# A nanobody against a SprT-like protein from Capnocytophaga canimorsus

The surface this nanobody covers is mostly one face of a helix, where hydrophobic side chains lie between lysines at one end and glutamates at the other. Beside it are a strand and the N-terminal helix of the target, a SprT-like domain-containing protein from Capnocytophaga canimorsus.

The target sequence: MKDTFFIRLLNDVLKRDKLEKHLKKVIAYTFEQMEKYEVDYTLFFTKSRRYKGCCFGATKKIALVLTYGRSNFYYNLADVKNTILHEIAHAVVGVRYGHRKEWQDKAREMGVTWTKKYRR

The starting nanobody: QVQLVESGGGSVQAGGSLRLSCAASGSSLIVIRMGWYRQAPGKQRELVAAITYYGRIKYADFVKGRFTISRDNAKNTVYLQMNSLKPEDTAVYYCKALIVLLRTIAGTEDYWGQGTQVTVSS

A model of the two together, with the target as the first chain:
Amino acid sequence: MKDTFFIRLLNDVLKRDKLEKHLKKVIAYTFEQMEKYEVDYTLFFTKSRRYKGCCFGATKKIALVLTYGRSNFYYNLADVKNTILHEIAHAVVGVRYGHRKEWQDKAREMGVTWTKKYRR
Amino acid sequence: QVQLVESGGGSVQAGGSLRLSCAASGSSLIVIRMGWYRQAPGKQRELVAAITYYGRIKYADFVKGRFTISRDNAKNTVYLQMNSLKPEDTAVYYCKALIVLLRTIAGTEDYWGQGTQVTVSS
């Protein structure tokens, strides 16, 4: 992910008081949960039409989607919190398991909800 | 630049009360967790109380309901109400804050205050 895109996205969010307050809640929750589950990952924000978040095991990064005018993601805190826990579950069990039983068991334990049917 | 500004320390008689405050200042920051540690002469620094952005609290066992921690997220300020103080509570109290700087890429960093002396006389 290019630094220029991330910097521009963040600066645009910081110009809008409502979005800045939301961003603070998201970041605080993310690091609070990372500490709880003993995950030493970094967080960055990105744009996507296909996914809400992603976990990169090799670089120990979690990406969250944050877009202007295209997504209600950063306005729906409950959905964002669920996405954060979904990605932390990947970090805890290892990304190699995808959404198989190992991930599903941990995610359920963490209170993550999902509607997509995953293989066992 | 992040600064932690502490206030409220001092001397009090046993059984008395003090209220400590610590404000985190700086541009575009989030305080993930704030709390208080203390260090008496010849002893290791120990946790007194901590509180997270979402309000989860931890107290050291020796607090036993005598201290109450709270925070104001809008002011990035943590408060420690210390009641029923004992001579054993005499120490330097340090504010600690786990902070994310919004304008830099990722990660948290711990910041410490300069410490404030609390002295409890018999």

Numbering runs sequentially along each chain and follows no antibody scheme. All structures and binding outcomes here are computed, with nothing measured in the lab. Each variant is compared with the parent sequence, the best design up to that point, and every substitution is in the nanobody.

## CDR3 and the contacts with the target's glutamates

What does T104→A do? T104, in CDR3, has no steady contact with the target. Predicted affinity stays about the same, and the parent sequence is kept. Alanine makes no steady contact either, so the threonine's hydroxyl and methyl seem dispensable here. Elsewhere, the nanobody's R56 picks up a salt bridge with target E35.

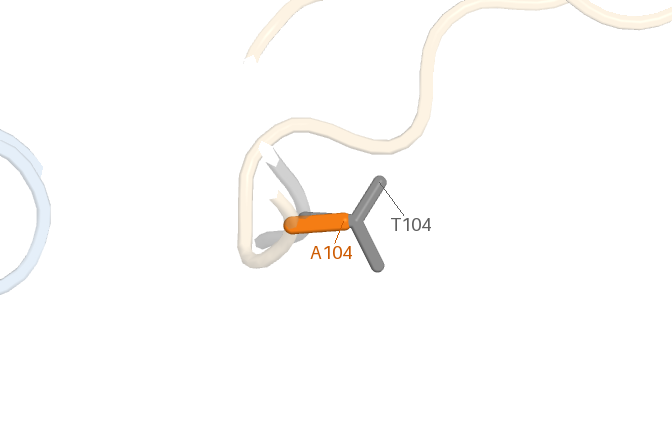
T104→A has no target residue near enough to draw; in all close-ups the old side chain is gray, the new one orange and target residues blue. Dashes in these pictures mark polar contacts in a single prediction; a bond that most other predictions lack is treated as absent in the text.

How does R33→K fare in CDR1, where the arginine forms a salt bridge with target E35? The variant is predicted to bind about as well and is set aside. Lysine keeps the salt bridge and packs against E35, which suggests that either positive side chain can serve.

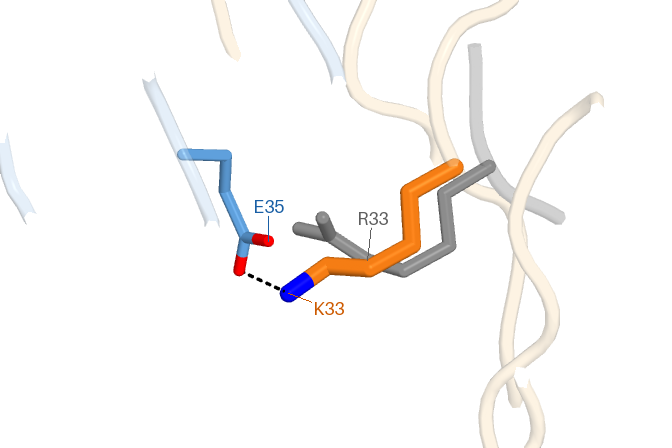
R33→K is shown with target E35.

What about I105→N, at a CDR3 isoleucine that packs against target F6? There is no clear predicted change, so isoleucine stays. The polar asparagine gives up F6 and only grazes target L43. The F6 contact apparently contributes little in this parent sequence.

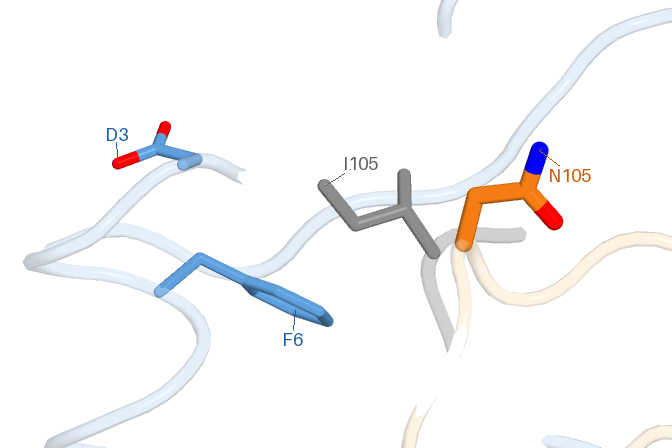
I105→N is shown with target D3 and F6.

What follows from R56→K in CDR2, where arginine pairs with target E32? The prediction is essentially level, and the substitution is dropped. The shorter lysine hardly reaches E32, and the nanobody's Y54 loses its backbone hydrogen bond to that glutamate. The salt bridge may be worth little, although new packing of I105 against target F31 and L43 could mask a cost.

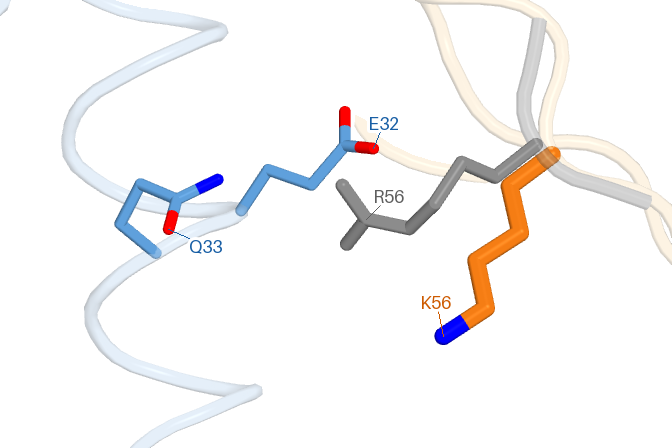
R56→K is shown with target E32 and Q33.

And L98→R, at a CDR3 leucine with no steady target contact? This is a predicted gain, and R98 enters the parent sequence. The arginine forms a salt bridge with target E35, already the partner of the nanobody's R33. The likely benefit is that an idle hydrophobic side chain gives way to a long, positive one that reaches a complementary charge.

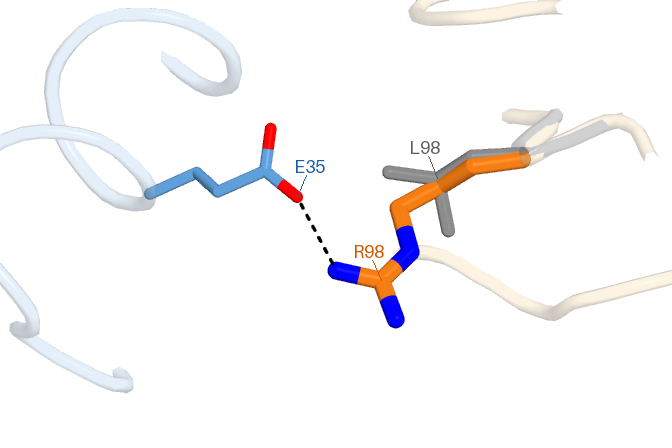
L98→R is shown with target E35.

## CDR3 beside the target's strand

How does T104→A behave with R98 present? The threonine still lacks a steady partner on the target. Again the predicted effect is neutral, and threonine is retained. Alanine remains out of steady contact, as it is in the earlier background.

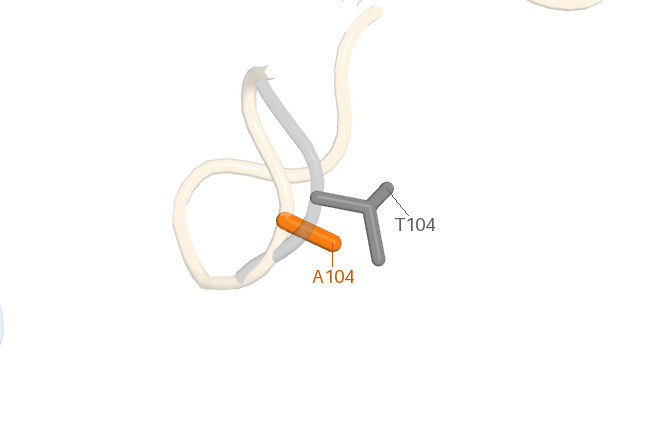
T104→A is shown with no target residue close enough to draw.

What happens with A106→L, where the CDR3 alanine just brushes target F31, T42 and L43? Predicted affinity increases, and L106 is carried forward. Leucine packs against target I27, F31, L43 and F45, and its backbone hydrogen-bonds to the backbone of L43. The neighboring I105 now rests on target T42 and F44, while the nanobody's I30 loses touch with A28. Leucine probably fills hydrophobic space between helix and strand that alanine leaves open, settling the loop along the strand.

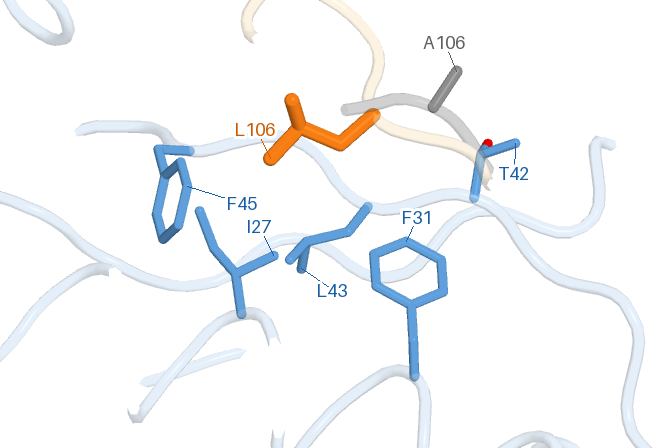
A106→L is shown with target I27, F31, T42, L43 and F45.

## Along the central helix

Where does Y54→I lead? This CDR2 tyrosine hydrogen-bonds to the backbone of target K25, packs against K25, A28, Y29, E32 and K81, and uses its own backbone to bond to E32. The variant is a comparable predicted binder, and tyrosine stays. Isoleucine retains only packing on E32, while the adjacent Y53 gains contact with target K24. The contacts do not explain why giving up so much costs so little.

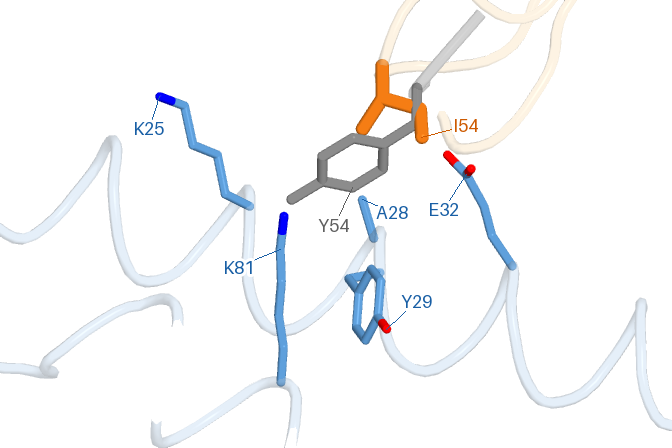
Y54→I is shown with target K25, A28, Y29, E32 and K81.

What is the effect of T108→N, at a CDR3 threonine lying against target F31? It is expected to hurt and is not kept. Asparagine still touches F31, but the nanobody's I105 leaves target T42 and F44, and L106 leaves I27. A more polar side chain may sit less well on the aromatic ring and shift the loop away from the strand.

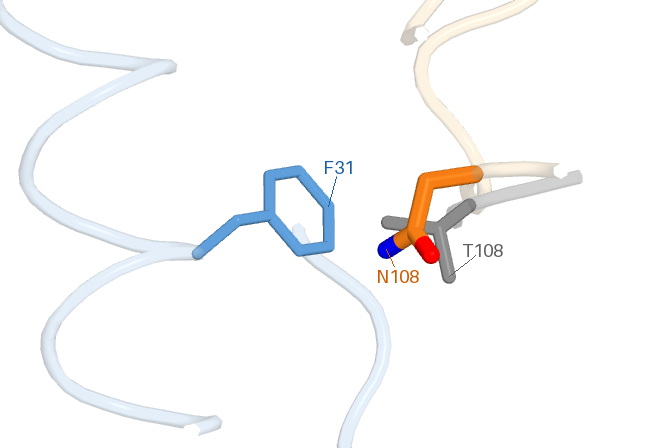
T108→N is shown with target F31.

How about I30→K, where the CDR1 isoleucine packs on target K24 and I27? The result is a large predicted loss, so the parent sequence stands. Lysine touches the same residues, but in CDR2, Y53 loses target K25 and Y54 loses K81. A plausible cause is the positive charge, placed beside the target's K24 and against hydrophobic I27.

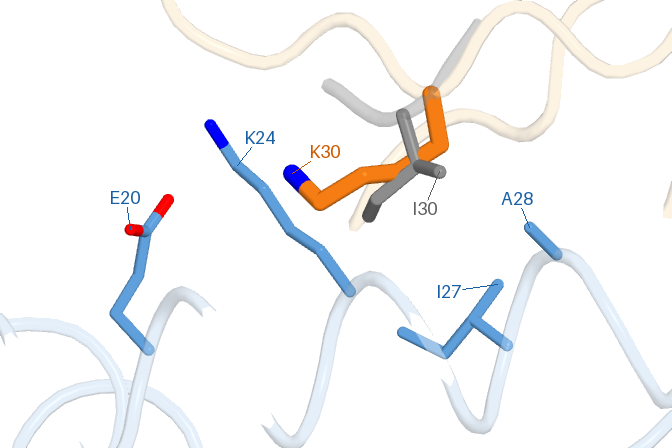
I30→K is shown with target E20, K24, I27 and A28.

What comes of T52→R, at a CDR2 threonine that packs against and hydrogen-bonds to target E32? Predicted affinity hardly moves, and T52 remains. Arginine keeps the packing and trades the hydrogen bond for a salt bridge with target E35, while Y54 stops packing on E32 and K81. These changes may cancel, and E35, already paired with R33 and R98, may have little more to offer.

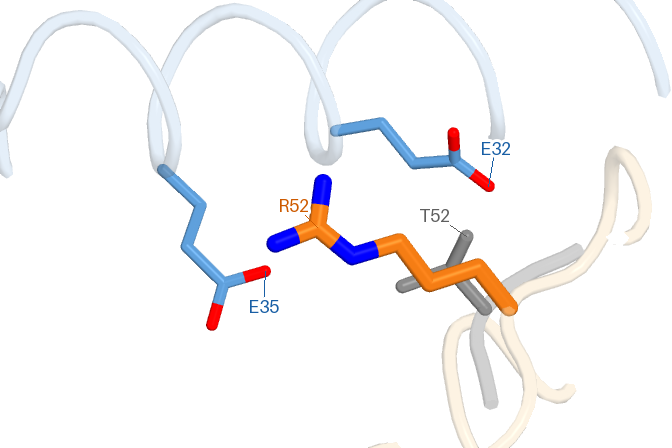
T52→R is shown with target E32 and E35.

## CDR3 near the N-terminal helix and F31

What does R103→L change? In the current parent sequence, this CDR3 arginine only skims target I7 and L10. The variant is a poorer predicted binder and is discarded. Leucine makes just a glancing contact with target F6. Neither side chain is much engaged, so the contacts leave the loss unexplained.

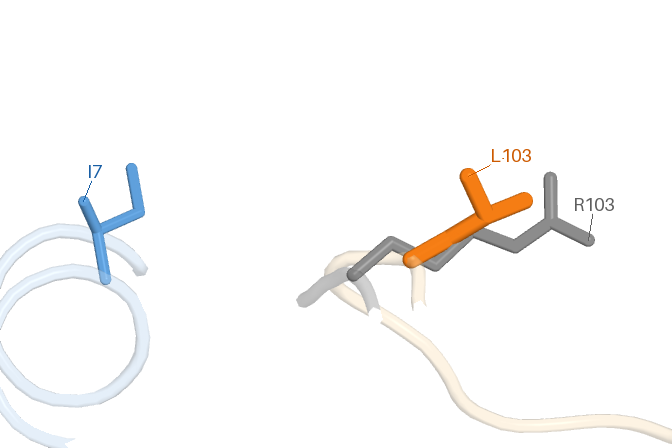
R103→L is shown with target I7.

What of R103→M/T108→W, replacing both that lightly engaged arginine and the threonine on target F31? Together they leave predicted binding about where it is, and neither is adopted. Methionine grazes target L10, and tryptophan packs on F31. There appears to be room for a large ring at 108, but the pair could hide a gain at one position and a loss at the other.

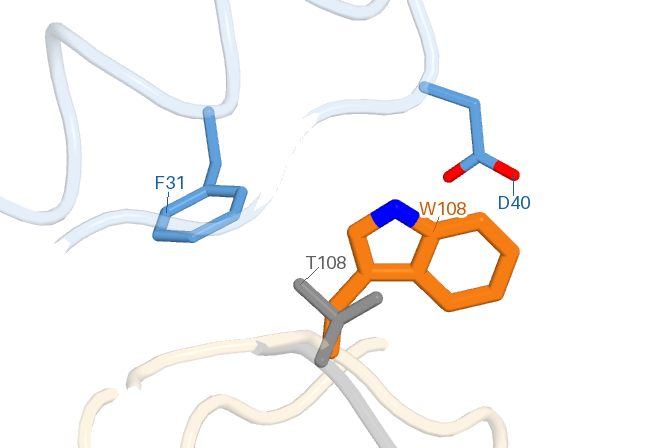
The T108→W substitution of this variant is shown with target F31 and D40.

## The CDR loops over K24, I27 and F31

How does I30→Q/R56→T turn out? I30 packs on target K24 and I27, while R56 by now has only a faint contact with E32. The pair is expected to enhance affinity, and both join the parent sequence. Glutamine packs against target K24, I27 and A28 and hydrogen-bonds to the backbone of K24. Nearby, the nanobody's L29 gains a backbone hydrogen bond to K24 and I32 gains packing on I27, though Y54 loses K81. T56 has no steady target contact. A neutral amide may suit position 30 by offering a hydrogen bond without lysine's charge, but neither substitution is tested alone, so the credit belongs to the pair.

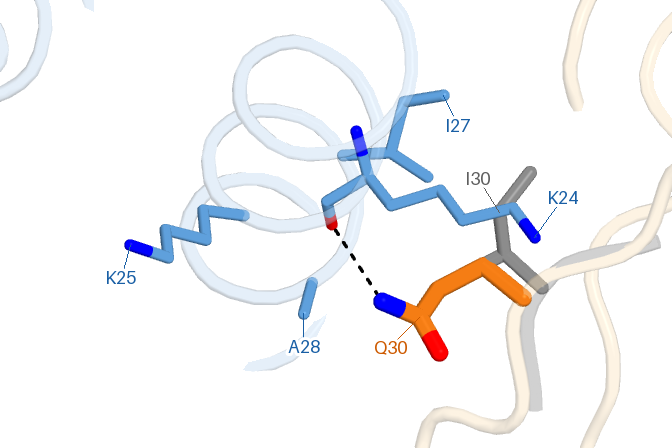
The I30→Q substitution of this variant is shown with target K24, K25, I27 and A28.

What happens with V100→M, at a CDR3 valine packed against target I27 and F31? Predicted affinity decreases sharply, and valine is kept. Methionine holds on to I27 but loses F31. Further along the loop, T104 loses a contact with target F6, and I105 comes off T42 and F44. The longer, flexible side chain probably fits poorly where compact valine sits, displacing the loop.

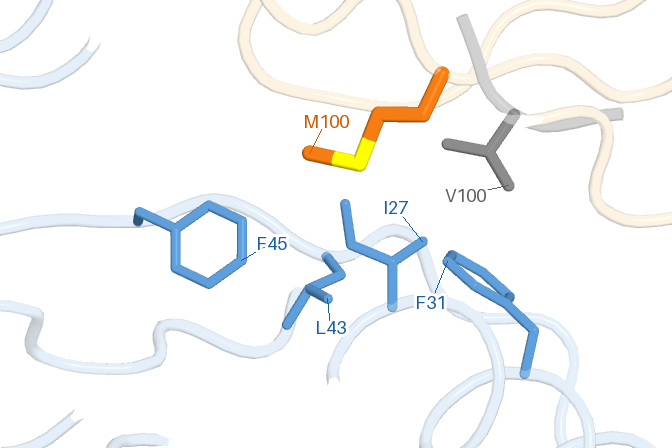
V100→M is shown with target I27, F31, L43 and F45.

And what does I32→V do, where the CDR1 isoleucine packs on target I27, A28 and F31? It is expected to reduce affinity greatly, leaving the parent sequence unchanged. Valine touches only F31. It is just one carbon smaller, but that carbon seems to supply the reach needed to cover I27 and A28.

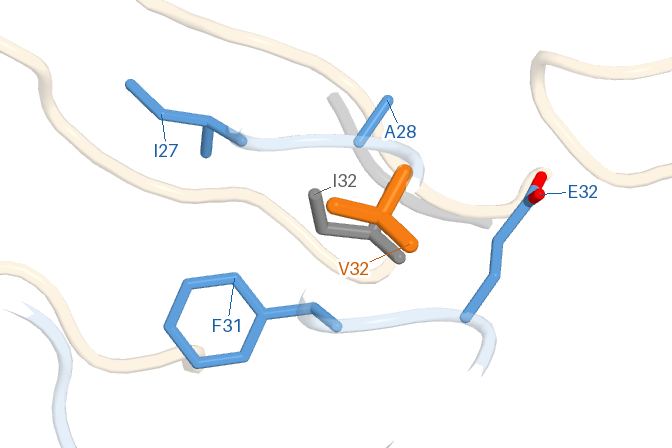
I32→V is shown with target I27, A28, F31 and E32.

## What this surface asks of a binder

The best design carries I30→Q/R56→T/L98→R/A106→L. It is a far better predicted binder than the starting nanobody, and its interface is modelled with confidence.

Its sequence: QVQLVESGGGSVQAGGSLRLSCAASGSSLQVIRMGWYRQAPGKQRELVAAITYYGTIKYADFVKGRFTISRDNAKNTVYLQMNSLKPEDTAVYYCKARIVLLRTILGTEDYWGQGTQVTVSS

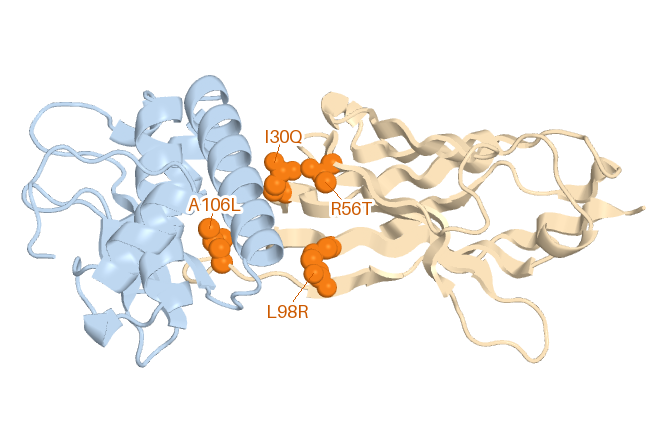
The final complex has the target in pale blue and the nanobody in pale orange, with side chains that differ from the start as orange spheres.

The predictions favor closely fitted hydrophobic side chains over target I27 and F31: isoleucine at nanobody position 32, valine at 100 and leucine at 106. L106 also reaches target L43 and F45 and joins the strand through a backbone hydrogen bond. Size matters in both directions, as valine at 32 and methionine at 100 bring large predicted losses.

At the acidic end of the helix, the models favor positive residues at nanobody positions 33 and 98 facing target E35, with no clear benefit from another at 52. Near target K24 they favor an uncharged residue at 30, with glutamine improving the prediction in company with T56.

Lysine at 30 is strongly disfavored in the predictions, and asparagine at 108 and leucine at 103 are also worth avoiding. Nanobody positions 54, 56 and 104 look more forgiving for the substitutions tried, even though Y54 covers a broad patch of the target.